Side-chain changes in a minibinder against a bacterial DUF2835 family protein

The site on this bacterial DUF2835 family protein posed a mixed chemical problem. It offered leucine, valine and tyrosine side chains that could be buried, but they lay beside arginines and aspartates, which are costly to remove from water without a polar partner. All structures and binding outcomes described here were computed predictions, and none was measured.

Target sequence: MFVRLAISQEELLRLYRGSARTVSALAEDGRRIRFPADALRRLVTDKGVYGQFVIEFDDQHKLVSIQPSSKG

Starting binder, 94 residues: GYVGIDEKSVNFDEKKQRASAKAVYEGRKFTLTMRRDKDTFIIRAYLKNGNEYTLVVNAPKLVSKSEVLFLFRLQVLMAHQDEEKKEKLEKLNQ

In silico complex, binder last:
Amino acid sequence: MFVRLAISQEELLRLYRGSARTVSALAEDGRRIRFPADALRRLVTDKGVYGQFVIEFDDQHKLVSIQPSSKG
Amino acid sequence: GYVGIDEKSVNFDEKKQRASAKAVYEGRKFTLTMRRDKDTFIIRAYLKNGNEYTLVVNAPKLVSKSEVLFLFRLQVLMAHQDEEKKEKLEKLNQ
Repeated sequence: MFVRLAISQEELLRLYRGSARTVSALAEDGRRIRFPADALRRLVTDKGVYGQFVIEFDDQHKLVSIQPSSKG
Repeated sequence: GYVGIDEKSVNFDEKKQRASAKAVYEGRKFTLTMRRDKDTFIIRAYLKNGNEYTLVVNAPKLVSKSEVLFLFRLQVLMAHQDEEKKEKLEKLNQ
């Protein structure tokens, strides 16, 4: 499924300070998704985390992968 | 908690895209370094116990001092989390 993220520098700091460290986002198909903020580590830039991503979950709703989409 | 960057310790060489600083978070002291390698920044956090942690981020444009401080704060938070995980694993193996 596709998701567009716009996580500012301040939002990232807040996420990593929190004990739960969970991202909640609205997928492009209208479903609300949640995943651990640790998945963002490889996606971080000097501006934060921005763009379109392809996200996969398993049958137990656990994150399998999140990767940048070439279709920006 | 808040990541306390020691402002007096901040060194930033804008031309070479290198930086260093010291920070304190949750009772841990961190020495931080950053350097550019082409389109990436390599941010390292060093703890007194000799452990070190690395964050690599994509930064194709020149990074300003404010962005360096953001990345240092983020790396402290990530390194603190990784150090806590390491301590928990060590306790389980005792």

In the starting model, the binder's helix presented Phe70, Leu74, Leu77 and Met78 to a patch formed by the target's Leu12, Leu13, Tyr16 and Val44. One end of the helix lay near target Asp46, and further along, polar side chains met target Asp38 and Arg41. Every change below was made in the binder, and each variant was built on the running best and compared with it.

The first variant combined Ala59→Ile, Arg73→Lys and Met78→Trp. Ala59, in a loop, had grazed target Asp46; on the helix, Arg73 had touched target Leu13, and Met78 had lain against target Tyr16 and Arg41. The modelled interface improved, and this variant became the running best. Ile59 rested against Asp46, Lys73 kept the Leu13 contact, and Trp78 reached target Val44 as well as Tyr16 and Arg41. Binder Lys61 gained a salt bridge to Asp46, while binder Val57, Val63 and Glu67 lost contacts. The larger side chains at 59 and 78 may have filled space better, although no single change could be credited.

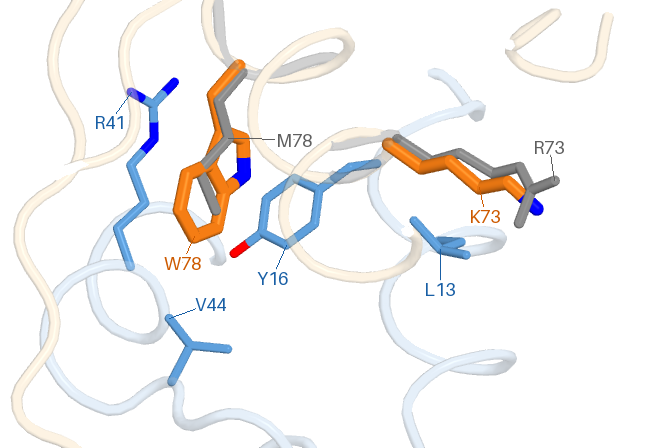
Met78→Trp and Arg73→Lys with target Leu13, Tyr16, Arg41 and Val44; old side chains are gray, new ones orange and target residues blue. Dashes in these pictures mark polar contacts in a single prediction; a bond that most other predictions lack is treated as absent in the text.

Thr40→Pro, Lys61→Gly and Leu77→Ile came next. Thr40, in a strand, had no steady target contact, Lys61 paired with target Asp46, and Leu77 lay against target Leu13, Tyr16 and Arg17. The variant ranked far worse, and no reliable binding arrangement emerged. Isoleucine branches next to the backbone and may have fitted the leucine's space poorly, but a proline in a strand or a more flexible loop could also have been responsible.

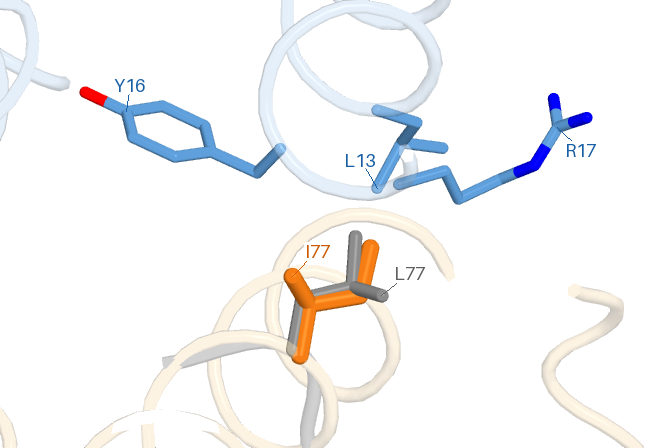
Leu77→Ile, overlaid on the earlier design's pose, with target Leu13, Tyr16 and Arg17.

Asn11→Val and Ser20→Thr altered two strand residues that made no lasting contact with the target. The pair was predicted to be tolerated, leaving the running best in place. Neither new side chain reached the target, and both are types that suit strands.

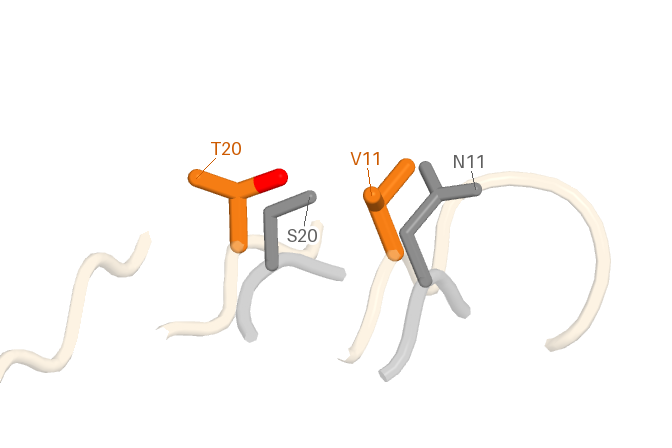
Asn11→Val and Ser20→Thr, with no target residue near enough to draw.

Three helix positions changed together in Glu67→Ala, Phe70→Leu and Gln81→Asp. Glu67 had pressed against the like-charged target Asp46, Phe70 had covered target Gln9, Leu13 and Asp46, and Gln81 had hydrogen-bonded to target Arg41. The modelled interface deteriorated sharply, to the point that the binder's placement was uncertain. Leucine offers less surface than a phenyl ring, and aspartate is shorter than glutamine and brings a charge toward target Asp38. Either could have outweighed any relief from removing the charge at 67.

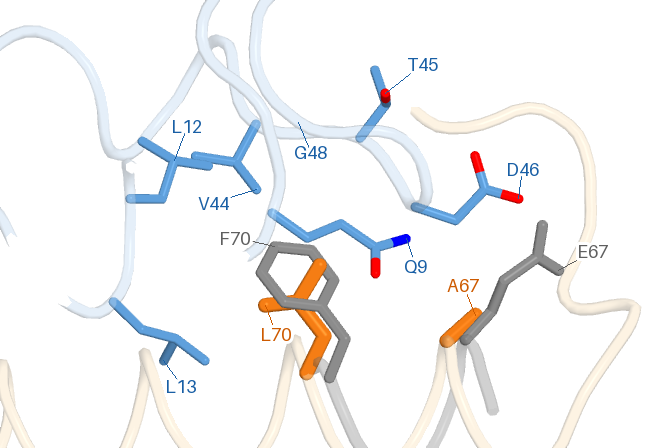
Phe70→Leu and Glu67→Ala amid target residues including Gln9, Leu13 and Asp46.

Tyr2→Ser was paired with Leu77→Val. Tyr2, in a loop, had leaned on target Arg17, which Leu77 also touched along with target Leu13 and Tyr16. This combination was predicted to be severely damaging. Ser2 only brushed Arg17, and Val77 retained Tyr16 and Arg17 but lost Leu13. Binder Gln81 gained a hydrogen bond to the backbone of Tyr16, which did not compensate. Both smaller side chains probably left this edge of the patch less well covered.

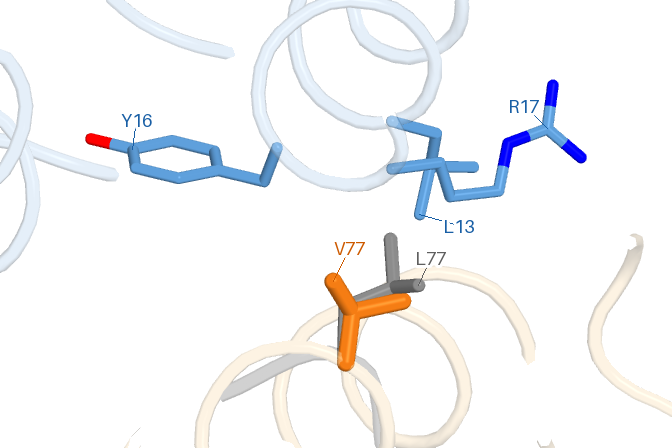
Leu77→Val with target Leu13, Tyr16 and Arg17.

Leu77→Val appeared again, with Lys73→Gln and Asp82→Ser. Besides the contacts of Leu77, this involved the contact of Lys73 with target Leu13 and the salt bridge from Asp82 to target Arg41. The result ranked far below the running best, with no dependable model of the complex. Serine cannot form that salt bridge, and valine had already fallen short of Leu13, so polar and nonpolar losses may have added up.

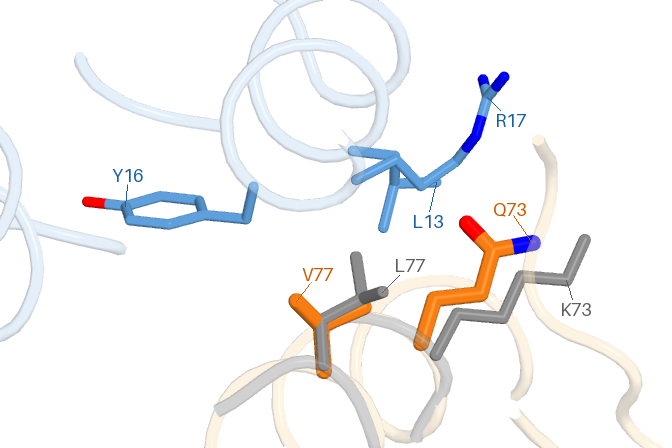
Leu77→Val and Lys73→Gln, superposed on the earlier pose, beside target Leu13, Tyr16 and Arg17.

Another variant carried Glu67→Met, Leu74→Val and Asp82→Glu. Glu67 had adjoined target Asp46, Leu74 had sat centrally against target Leu13, Tyr16 and Val44, and Asp82 had paired with target Arg41. A large deterioration followed in the modelled interface, and the binder found no well-defined position. Valine may have left a cavity in the middle of the patch. Glutamate kept the charge at 82, but its extra methylene may have misplaced the carboxylate.

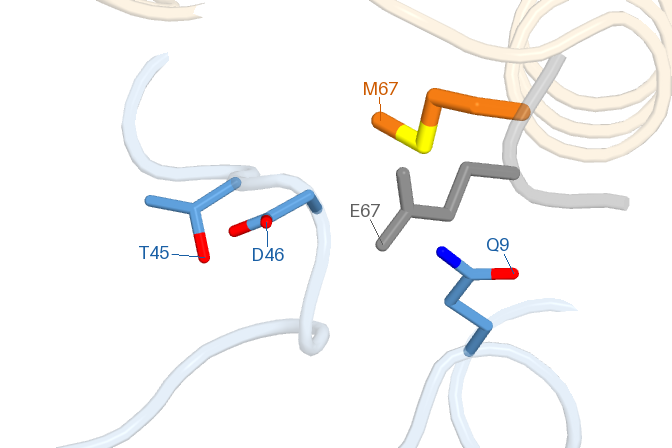
Glu67→Met with target Gln9, Thr45 and Asp46.

Thr31→Ser, in a strand, and Asp39→Gly, in a loop, replaced residues with no steady target partner. The variant ranked about level with the running best and was not retained. The new residues also stayed clear of the target, which presumably explained the lack of effect.

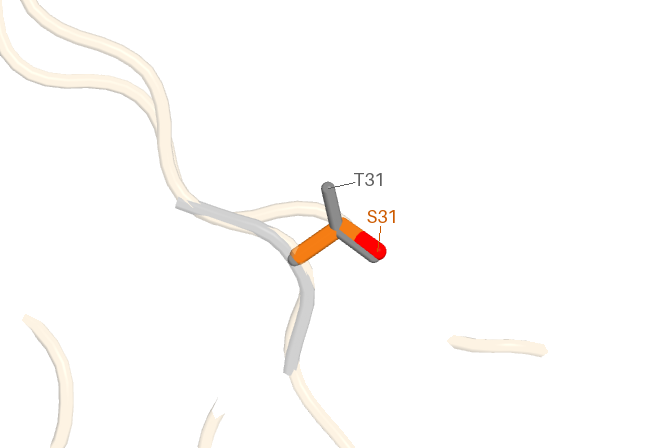
Thr31→Ser, with no target residue within drawing distance.

Lys48→Glu, Val56→Thr and Leu89→Ala affected a loop, a strand and the far end of the helix, none at a point of persistent target contact. All three together were predicted to be tolerated, without displacing the running best. No contacts formed at these positions, and even the charge reversal seemed too remote to matter.

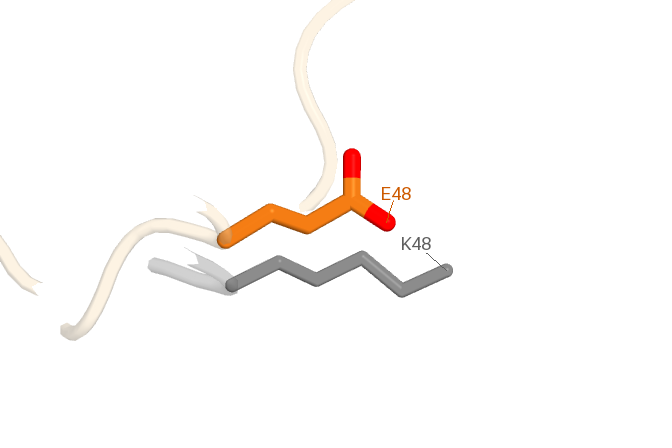
Lys48→Glu, with no target residue close enough to show.

Lys61→Phe, Phe70→Pro and Leu77→Ala were then combined. Lys61 and Phe70 had both met target Asp46, Phe70 also touched target Gln9 and Leu13, and Leu77 spanned target Leu13, Tyr16 and Arg17. The predicted damage was large, and the complex could not be modelled with confidence. Proline lacks the backbone NH needed for helical hydrogen bonding, and the changes at 70 and 77 removed much of the nonpolar cover over Leu13, making these the likelier causes.

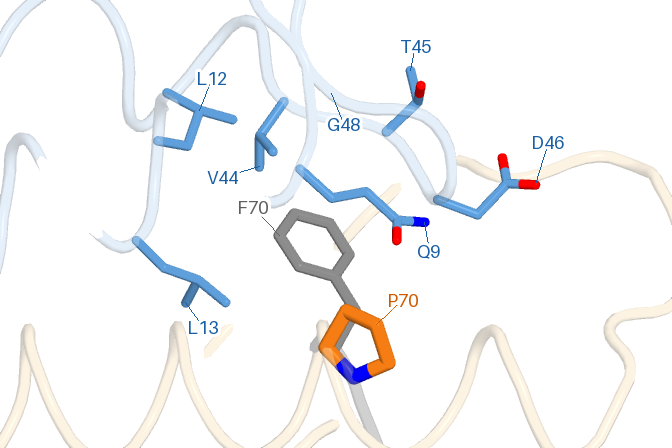
Phe70→Pro, placed on the earlier pose, among target residues including Gln9, Leu12, Leu13 and Asp46.

Leu74→Arg and Asp82→Met replaced the leucine facing target Leu13, Tyr16 and Val44 and the aspartate facing target Arg41. This variant ranked far worse and yielded no trustworthy bound structure. The likely reason was a double mismatch, with a charge directed at the nonpolar patch and a nonpolar side chain offered to an arginine.

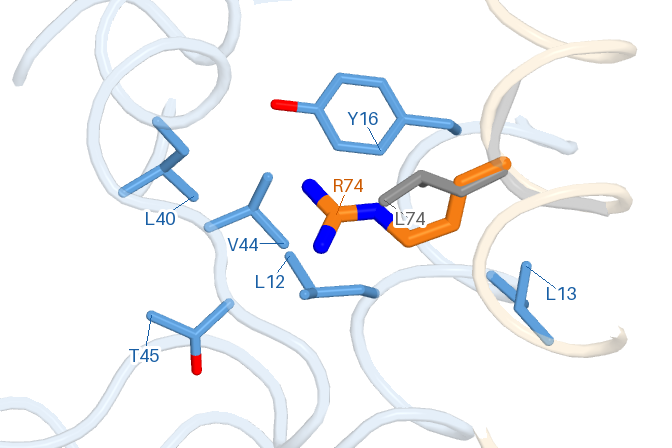
Leu74→Arg, overlaid on the earlier pose, with target residues including Leu12, Leu13, Tyr16 and Val44.

In Phe70→Ala with Asp82→Leu, the original side chains were the ring lying over target Gln9, Leu13 and Asp46 and the carboxylate paired with target Arg41. The modelled interface deteriorated greatly, and the binder's position was left unresolved. Both replacements favor helices, so the loss of the ring's surface and the salt bridge was a more plausible explanation than a disrupted backbone.

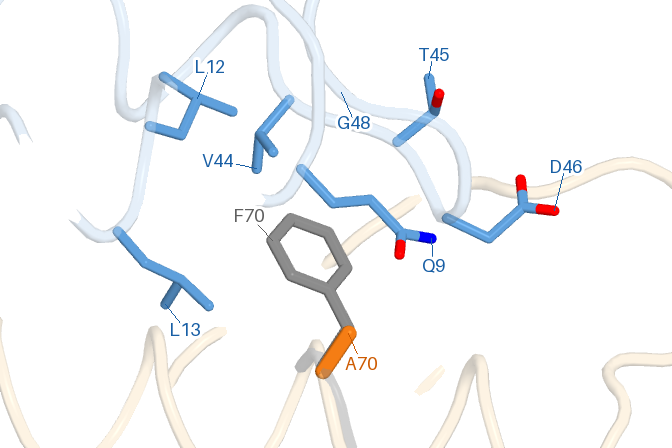
Phe70→Ala, superposed on the earlier pose, near target residues including Gln9, Leu12, Leu13 and Asp46.

Glu67→Gln was tested with Trp78→Phe. Glu67 had stood close to the negative charge of target Asp46, and Trp78 had contacted target Tyr16, Arg41 and Val44. The ranking hardly moved, so the running best was kept. Gln67 hydrogen-bonded to Asp46, while Phe78 held Tyr16 and Arg41 but no longer reached Val44. Binder Ile59, Leu71 and Gln81 picked up contacts with target Thr45, Asp46 and Arg21, respectively, and the Lys61 salt bridge disappeared. A gain at 67 may have offset a loss at 78, or both changes may have been nearly neutral.

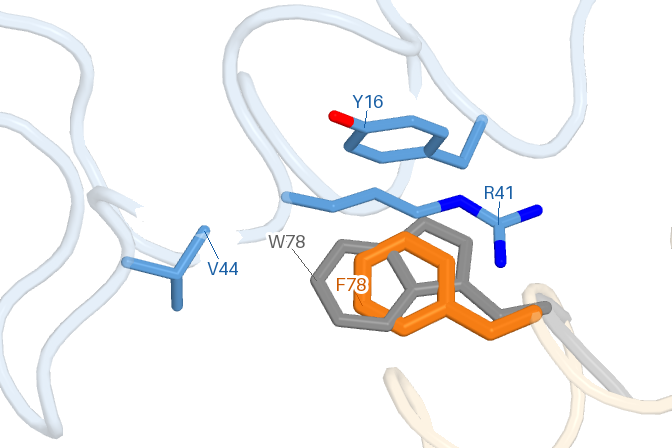
Trp78→Phe with target Tyr16, Arg41 and Val44.

Lys73→Asp and Trp78→Tyr changed the lysine beside target Leu13 and the tryptophan against target Tyr16, Arg41 and Val44. The pair was predicted to be strongly damaging. Asp73 still touched Leu13, and Tyr78 hydrogen-bonded to Tyr16 and kept Arg41 but lost Val44. Binder Leu74 shifted from target Tyr16 to Leu12. Since the Phe78 variant had lost Val44 without an overall penalty, that loss alone was an unlikely explanation. The added hydroxyl may have disturbed the fit, or the short, charged aspartate may have been a poor neighbor for Leu13.

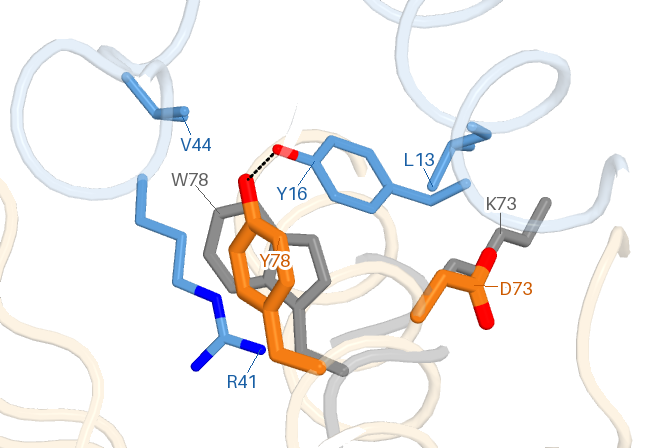
Trp78→Tyr and Lys73→Asp with target Leu13, Tyr16, Arg41 and Val44.

Lys73→Tyr and Leu77→Gln altered residues one helical turn apart that shared target Leu13, with Leu77 also touching target Tyr16 and Arg17. The variant fell far down the ranking, and its mode of binding remained uncertain. A polar amide probably suited the nonpolar surface less well than leucine, and a rigid ring at 73 may have been harder to accommodate than a flexible chain.

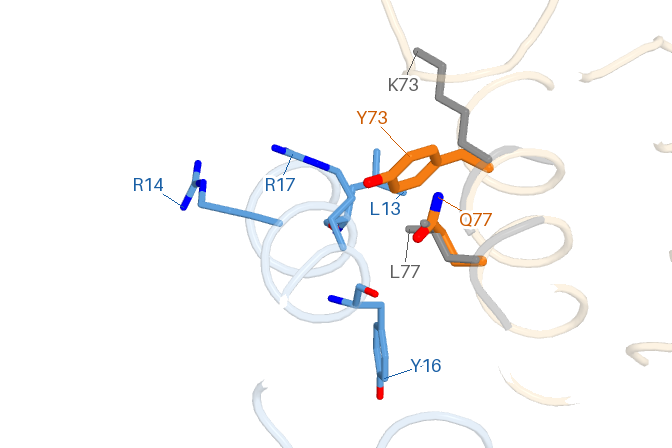
Lys73→Tyr and Leu77→Gln, laid over the earlier pose, with target Leu13, Arg14, Tyr16 and Arg17.

Val57→Ile, Ile59→Tyr and Asp82→Glu were introduced together. Val57, in a strand, had only skimmed target Val44, Ile59 had rested on target Asp46, and Asp82 had bridged to target Arg41. The modelled interface deteriorated substantially, with no convincing placement of the binder. The larger residues may have crowded the target's loop. Glutamate at 82 had now appeared in two poorly ranked variants, which suggested, without establishing, that side-chain length mattered there.

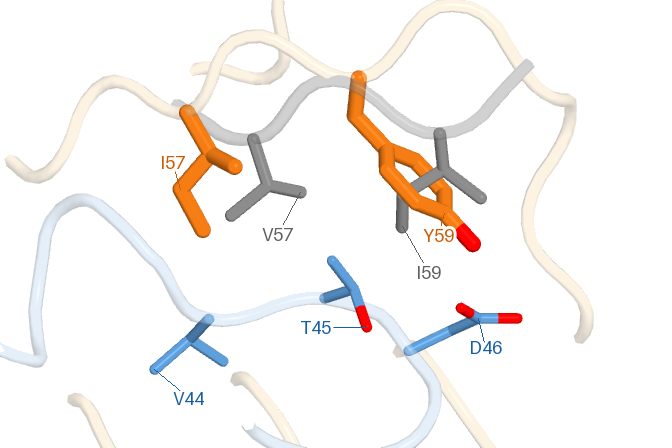
Ile59→Tyr and Val57→Ile with target Val44, Thr45 and Asp46.

Glu52→Val and Glu67→Ser removed two carboxylates, one on a strand with no steady target contact and the other next to target Asp46. The combination was predicted to be advantageous and became the running best. Val52 made no lasting contact, and Ser67 only lightly touched target Gln9 and Asp46. Binder Leu71 gained contact with Asp46, while the Lys61 salt bridge was lost. Relief of charge repulsion was a plausible cause, but variants with alanine, methionine or glutamine at 67 had also removed that charge, alongside other changes, without improving. Valine's preference for strands may also have contributed.

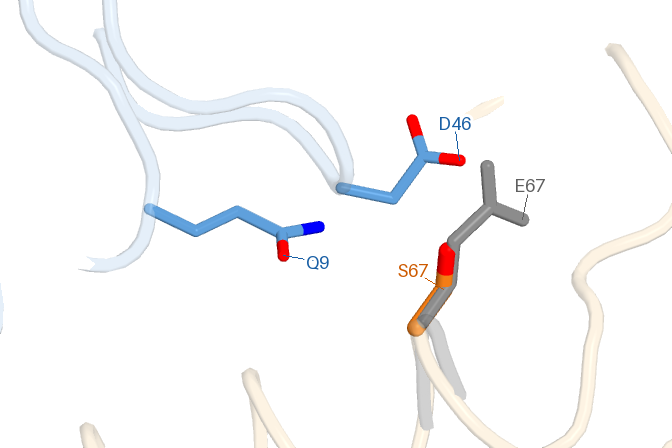
Glu67→Ser with target Gln9 and Asp46.

This variant was the best overall. It carried Glu52→Val, Ala59→Ile, Glu67→Ser, Arg73→Lys and Met78→Trp, ranked far better than the starting design, and had a confidently predicted interface.

Final binder: GYVGIDEKSVNFDEKKQRASAKAVYEGRKFTLTMRRDKDTFIIRAYLKNGNVYTLVVNIPKLVSKSSVLFLFKLQVLWAHQDEEKKEKLEKLNQ

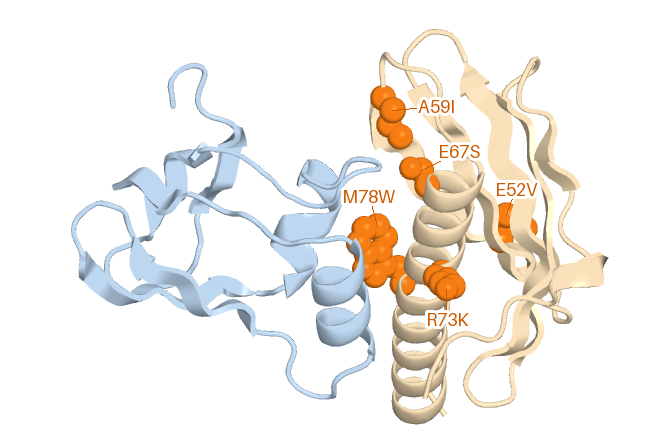
The final complex, with the target pale blue, the binder pale orange and side chains that differ from the start as orange spheres.

Taken together, the predictions favored a helix with large nonpolar side chains over the target's Leu13, Tyr16 and Val44: phenylalanine at binder position 70, leucines at 74 and 77, and tryptophan at 78, where phenylalanine was also tolerated alongside Gln67. Binder Lys73 and Tyr2 covered the edges, at target Leu13 and Arg17. At the charged end, the favored design placed Gln81 and Asp82 against target Arg41, and Lys85 against target Asp38. Near target Asp46 it used isoleucine at 59 and a small, uncharged serine at 67, and did not need the Lys61 salt bridge. The predictions argued against shrinking, β-branching or adding polarity to the side chains at 70, 74 and 77, and against replacing Asp82, even with glutamate. Because every variant combined changes, these preferences remained inferences rather than isolated effects.